A site built from β-strands and their flanking loops poses a mixed chemical problem. Backbone groups need hydrogen-bond partners, nonpolar side chains need cover, and the charges scattered among them are costly to take out of water. The target here, an XRCC1_N domain-containing protein from Schistosoma, presents such a site to a 73-residue minibinder. Every structure and binding outcome below comes from computation, not from measurement.

Target sequence: MPHKLPFRVVYVSSQDEHFPATELNHHHPGTKGWISTRFCSYPQQLILSLEAKASFRKIQLLCHQYLIASKIEFFVGDTPDDEMEHFKNARYTRLGYVALSDNQATEYKARELKSVHIDASGSYIQLFLYKNHPNNLNLYSQVGIVAINLIGDFIDKNGQSDSDDSPVGLFRYVILF

Starting binder: MTSKEFAIELFDEGFDGEKEFLELVEKSNVKLKLEGDDGKVVLISIENPDGDPDYYRIEIDEEEKEKVKELIK

Modelled complex:
Amino acid sequence: MPHKLPFRVVYVSSQDEHFPATELNHHHPGTKGWISTRFCSYPQQLILSLEAKASFRKIQLLCHQYLIASKIEFFVGDTPDDEMEHFKNARYTRLGYVALSDNQATEYKARELKSVHIDASGSYIQLFLYKNHPNNLNLYSQVGIVAINLIGDFIDKNGQSDSDDSPVGLFRYVILF
Amino acid sequence: MTSKEFAIELFDEGFDGEKEFLELVEKSNVKLKLEGDDGKVVLISIENPDGDPDYYRIEIDEEEKEKVKELIK
């Protein structure tokens, strides 16, 4: 059965002092999310590490109100059997991208809840966040993400790996391009 | 329920199915409004004791739009 998969951030290209990428590792009432450094270069990058190989069904994002990437590109990573397990040794396969709303219609008051259907396996998820949507609240050309969920199942290493019993909700799927 | 608590609950359910989302909305005192040119954006608003509401938005498909309309009061 697909469920929320624990992860930790193992790489971030930049972070604001008060909004480090470790904010994404878990949710609690004080969670503020991650924000890139001011006037960062693009794309920004995050790499999420799972404790074991997993079969992924969904990536879910809670978006920032106005520090919004124009698009996010997703990759799945897995380390070859003949290499030491590490995110730098992983080989990344492109899954696609999503475009994010500029949020102008809500006067930058709402946070978008974005759910992305995927079908891939690996031990890492890599995100590239592209240049922010322009707006007059994002004074320093930053991007951020408030929260990330990974949904799927861990794969048994002794050949009992399967992801075939996953119930797939029909609500709010976005097809990656 | 606070907006943080609602967002955490919604995120913990994982947006997995229409049923789980609808159940969470029914347990909550949140307000829903359909927006966007084609009515395919759900705006969720939650009042805060500090005055300013918190808002979340979700894009939905045409089939989901009809179900969301039944929750709007």

In the starting model, the binder's third strand pairs with the target backbone at Arg111 and Leu113, while its first helix and the following loop lie against the target's Gln60 and nearby residues. Each variant is made from, and compared with, the best design so far, called the reference.

## Variant 1: Y56L+E59K

Y56L+E59K is predicted to bind far worse. In the reference, binder Tyr56 rests on the target's Leu62, Arg111 and Leu113, and binder Glu59 forms a salt bridge with target Lys114, despite lying near target Glu112. The variant cannot be placed reliably. Shrinking the ring and setting lysine beside lysine are both plausible costs, but their shares cannot be separated.

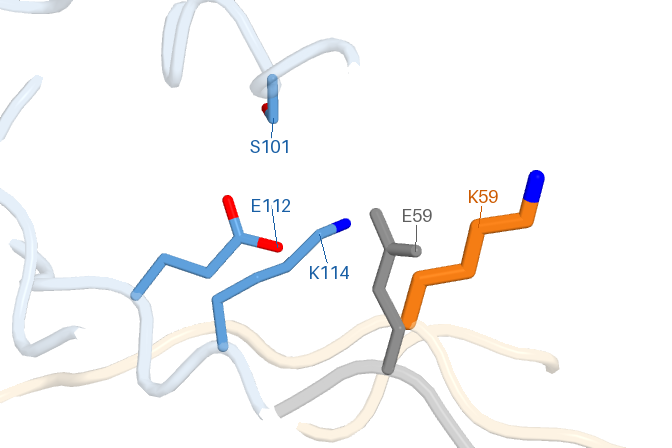
E59K near target Ser101, Glu112 and Lys114, with the variant laid onto the earlier pose; close-ups show the old side chain in gray, the new in orange and target residues in blue. The close-ups each come from a single predicted structure, whose polar contacts are dashed; a bond that most other predictions lack is treated as absent in the text.

## Variant 2: R57L

R57L is predicted to be tolerated, with little change either way. Binder Arg57, on the pairing strand, forms a salt bridge with target Glu112. Leucine gives this up but lies against the target's Thr106, Ala110 and Glu112, and keeps the backbone hydrogen bonds to Arg111 and Leu113. Nonpolar contact may make up for the lost charge pair. The reference stays.

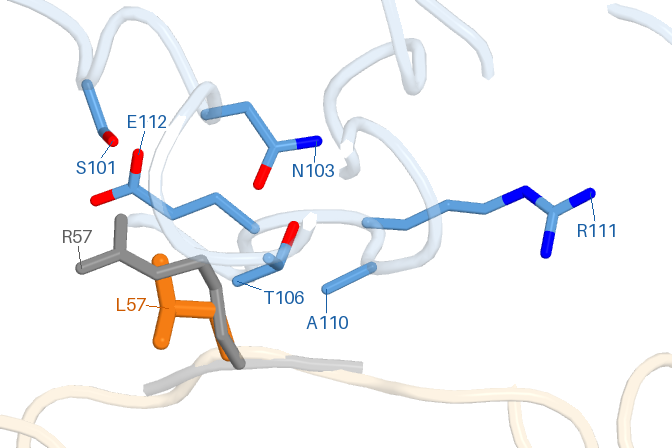
R57L among target Ser101, Asn103, Thr106, Ala110, Arg111 and Glu112.

## Variant 3: F15L+Y55F

Computed binding holds about level with F15L+Y55F, and the pair is not kept. Binder Phe15 touches the target's Gln60 and Leu113, whereas leucine finds no lasting partner. Binder Phe55 repeats what tyrosine does, resting on target Lys109 and Ala110 and bonding through its backbone to Arg111. In this pose, neither the first ring nor the tyrosine hydroxyl appears essential.

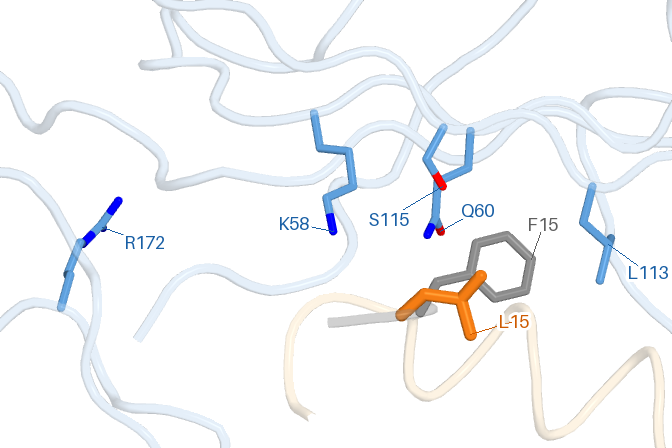
F15L with target Lys58, Gln60, Leu113, Ser115 and Arg172.

## Variant 4: F11L

F11L comes out roughly even in the prediction. Binder Phe11, in the first helix, touches a broad target patch including His27, Leu62, Ala147 and Asn149, while leucine reaches only Gln60 and Leu113. The contacts do not explain why so large a retreat costs so little. The reference is unchanged.

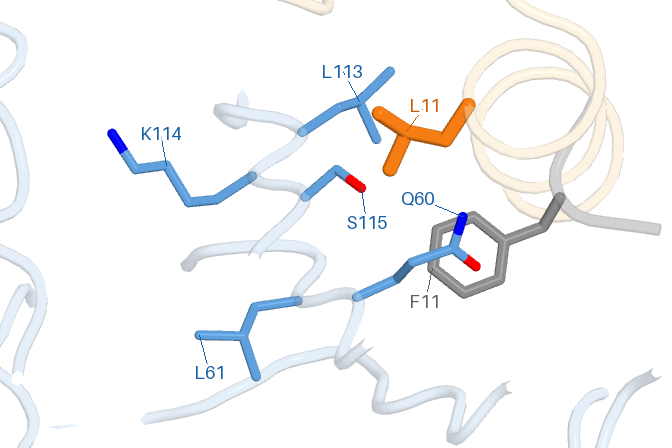
F11L near target Gln60, Leu61, Leu113, Lys114 and Ser115, with the old binder laid onto the new pose.

## Variant 5: F15D+E59R

The calculation disfavors F15D+E59R, and no dependable binding mode emerges. Aspartate puts a charge where the binder's ring met target Leu113, and arginine replaces the acidic partner of target Lys114. This second reversal of charge at binder position 59 raises suspicion of repulsion, though again it comes with another substitution.

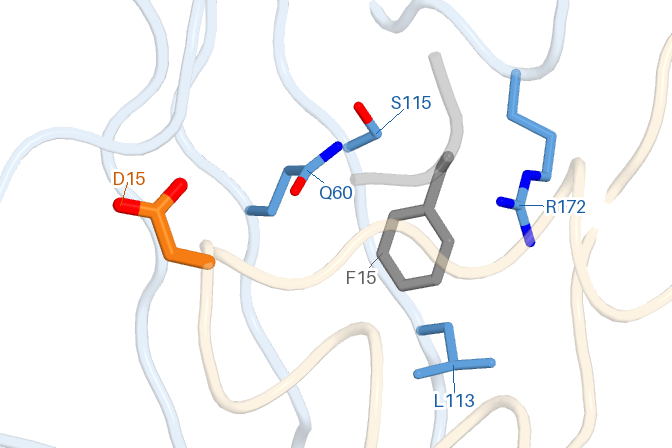
F15D near target Gln60, Leu113, Ser115 and Arg172, with the variant laid onto the earlier pose.

## Variant 6: F15D+I58S

With F15D+I58S, predicted binding is about the same, so the reference stands. The binder shifts: its Asp15 has no stable contact, and its Ser58 only grazes target Leu113, which isoleucine covered. Since Asp15 is tolerated here, E59R becomes the likelier cause of the previous loss.

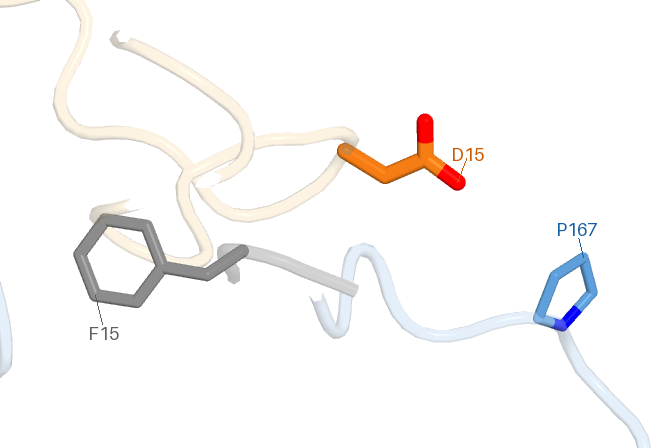
F15D with target Pro167, the old binder laid onto the new pose.

## Variant 7: D12N+L43F

D12N+L43F is predicted to be damaging. Binder Asp12, in the first helix, pairs with target Lys4, and neutral asparagine cannot form that salt bridge. Binder Leu43, on the second strand, only brushes target Ala110, and a larger ring might disturb the local fit. The variant's placement is too uncertain to tell which matters.

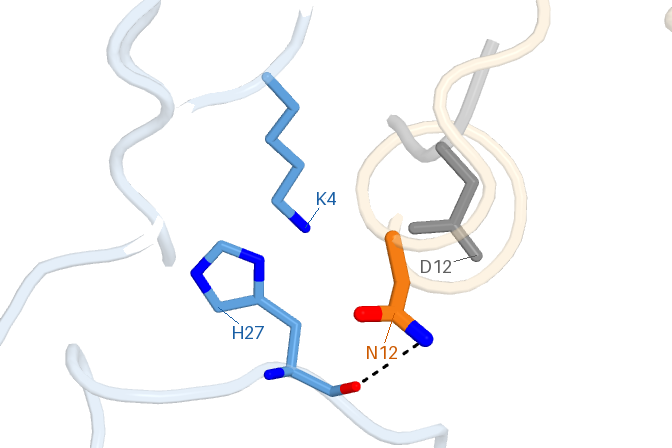
D12N beside target Lys4 and His27.

## Variant 8: D16P+R57E

Computed binding goes down with D16P+R57E, and the model settles on no clear arrangement. In the loop, binder Asp16 makes a salt bridge to target Lys58 and a backbone hydrogen bond to target Gly169. Proline has neither a charge nor a backbone NH. Binder Glu57, meanwhile, would face the like charge of target Glu112. Either substitution could account for the loss.

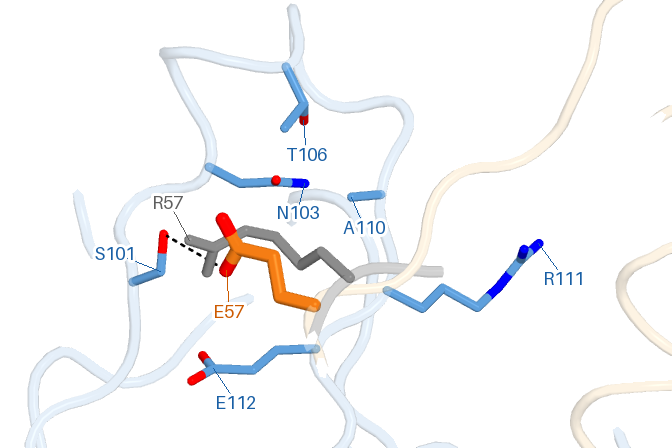
R57E among target Ser101, Asn103, Thr106, Ala110, Arg111 and Glu112.

## Variant 9: G14R+E18Q

G14R+E18Q is predicted to bind better and becomes the reference. Binder Gly14 only skims target Gln60, and arginine adds just a light touch on target Ser115. In the loop, binder Glu18 has no regular partner, but glutamine lies against target His27 and hydrogen-bonds to it. A neutral amide can both donate and accept hydrogen bonds, and is cheaper to bury than a carboxylate.

The pose also shifts. Binder Phe15 now reaches the target's Leu61, Leu62 and Ala147, while binder residues 8, 10 and 11 give up some contacts. The gain may lie in this reseating, and it belongs to the two substitutions jointly.

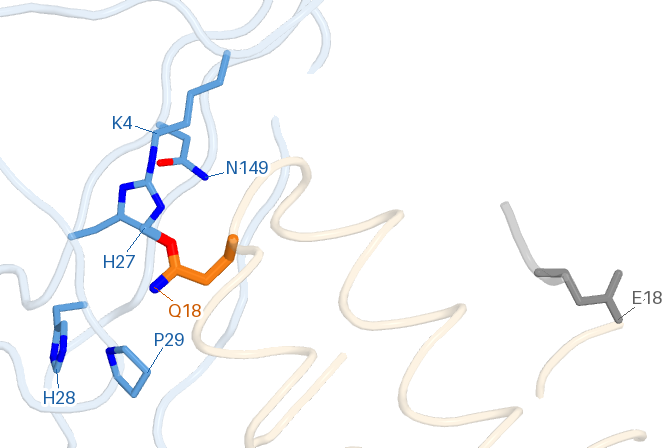
E18Q near target Lys4, His27, His28, Pro29 and Asn149, with the old binder laid onto the new pose.

## Variant 10: R57Y

R57Y comes out behind in the prediction. Tyrosine keeps the strand's backbone bonds and leans on target Ala110 and Glu112, but loses the salt bridge to the latter. Contacts around target Pro29 also rearrange. Leucine lost the same bridge at no evident cost, so charge alone is an incomplete explanation. A rigid ring may fit less well, or the bridge may matter more in the new pose.

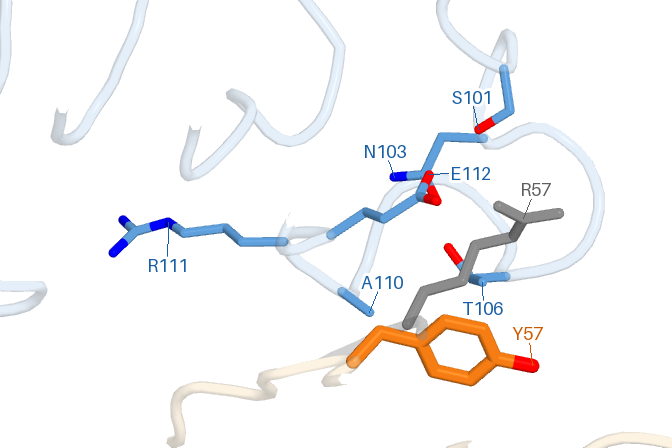
R57Y among target Ser101, Asn103, Thr106, Ala110, Arg111 and Glu112.

## Variant 11: F21E

The calculation favors F21E, which is carried forward. Binder Phe21, in the second helix, has no persistent target contact in the reference, and glutamate only grazes the target's His27 and Pro29. Elsewhere, binder Phe15 gains contact with target His27, and binder Arg57 with target Ser101. The benefit may be indirect, with a polar side chain in place of an idle ring letting the binder settle more closely.

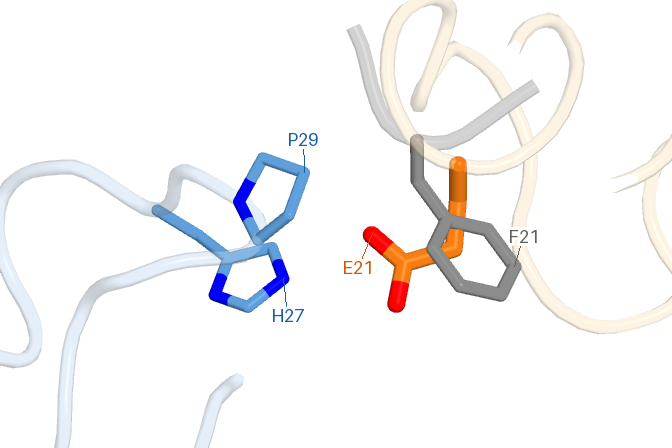
F21E beside target His27 and Pro29.

## Variant 12: E59P

Computed binding falls sharply with E59P. The binder loses its salt bridge to target Lys114, and proline makes only glancing contact with target residues 112 to 114. Proline may also distort the pairing strand. All three replacements of binder Glu59 remove the acid and occur in disfavored variants, suggesting that attraction to target Lys114 outweighs repulsion from target Glu112.

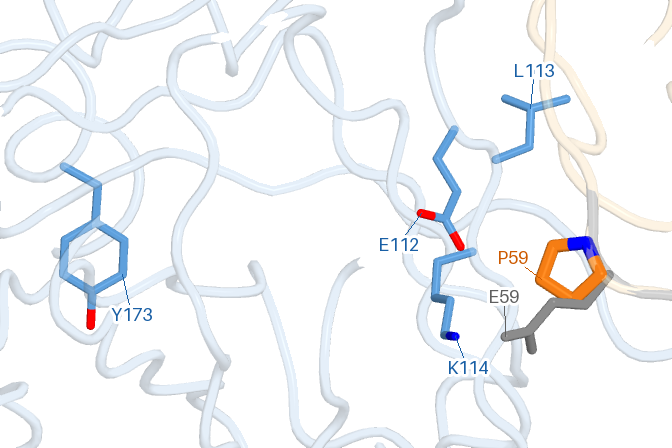
E59P with target Glu112, Leu113, Lys114 and Tyr173.

## Variant 13: R57W+I58M

R57W+I58M lands far behind in the prediction. Binder Trp57 spreads over the target's Ser101, Thr106, Ala110 and Glu112 and hydrogen-bonds to Asn103, while binder Met58 retains isoleucine's contact with target Leu113. Yet the salt bridge to target Glu112 disappears, as do binder Glu13's bonds to target Lys58 and Gln60. Added local contact seems to come at the expense of the wider fit. The result echoes R57Y, although methionine may contribute.

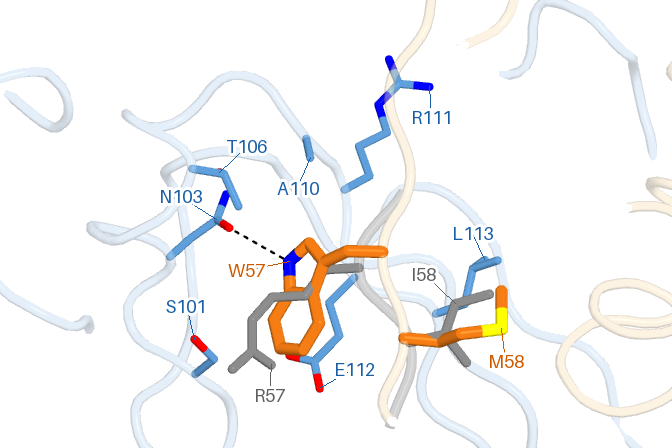
R57W+I58M with target Ser101, Asn103, Thr106, Ala110, Arg111, Glu112 and Leu113.

## Variant 14: I8F+V42I

I8F+V42I is predicted to be advantageous and gives the new reference. Neither binder position, in the first helix and second strand respectively, has a sustained target contact before or after, so the interface offers no explanation. Larger nonpolar side chains might improve the binder's own packing, but that is conjecture.

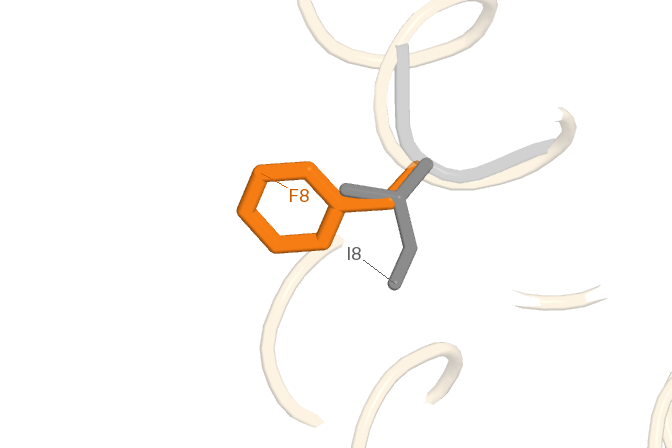
I8F, with no target residue close enough to be drawn.

## Variant 15: R14I+R57E

Predicted binding drops steeply with R14I+R57E, leaving no trustworthy model of the complex. By now, binder Arg14 lies along the target's Leu113 and Ser115 and has a backbone hydrogen bond to Gln60. Shorter, branched isoleucine may not span that surface. Binder Glu57 again turns attraction to target Glu112 into likely repulsion, though neither variant containing it tests it alone.

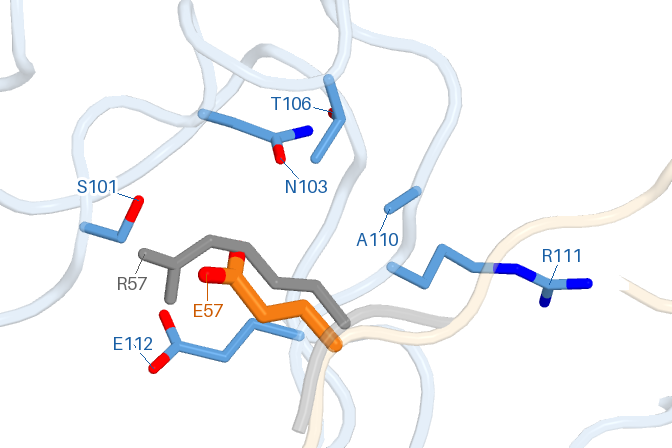
R57E among target Ser101, Asn103, Thr106, Ala110, Arg111 and Glu112.

## What the target wants

The best design is variant 14, carrying I8F+G14R+E18Q+F21E+V42I. It is predicted to bind far better than the start, and its interface is modelled with confidence.

Final binder: MTSKEFAFELFDERFDGQKEELELVEKSNVKLKLEGDDGKVILISIENPDGDPDYYRIEIDEEEKEKVKELIK

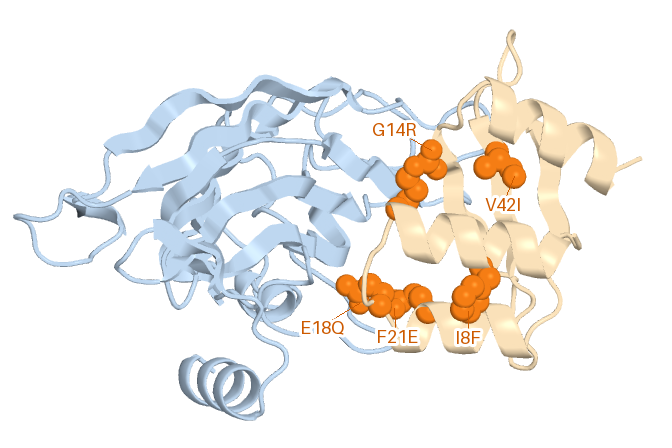
The whole final complex, with the target pale blue, the binder pale orange and side chains that differ from the start as orange spheres.

The predictions favor a binder strand that pairs with the target backbone at Arg111 and Leu113 and complements the neighboring charges. Binder position 59 wants an acid facing target Lys114, and position 57 suits arginine facing target Glu112, with leucine tolerated in the starting pose. Binder position 55 accepts tyrosine or phenylalanine. The binder's Phe11, Phe15, Tyr56 and Ile58 cover target Leu62 and Leu113, although positions 11, 15 and 58 accepted smaller residues early on.

Along the first helix and loop, the favored design places acids at binder positions 13 and 16 toward target Lys58, a long arginine at 14 across target Leu113 and Ser115, and a neutral amide at 18 by target His27 and Asn149. Glutamate is preferred to phenylalanine at binder position 21, and the larger nonpolar pair at 8 and 42 is favored without touching the target.

The predictions argue against proline at binder position 59 and aromatic bulk at 57. On the evidence of paired substitutions only, they also discourage reversing either of those charges, or removing the acid at 12 or 16.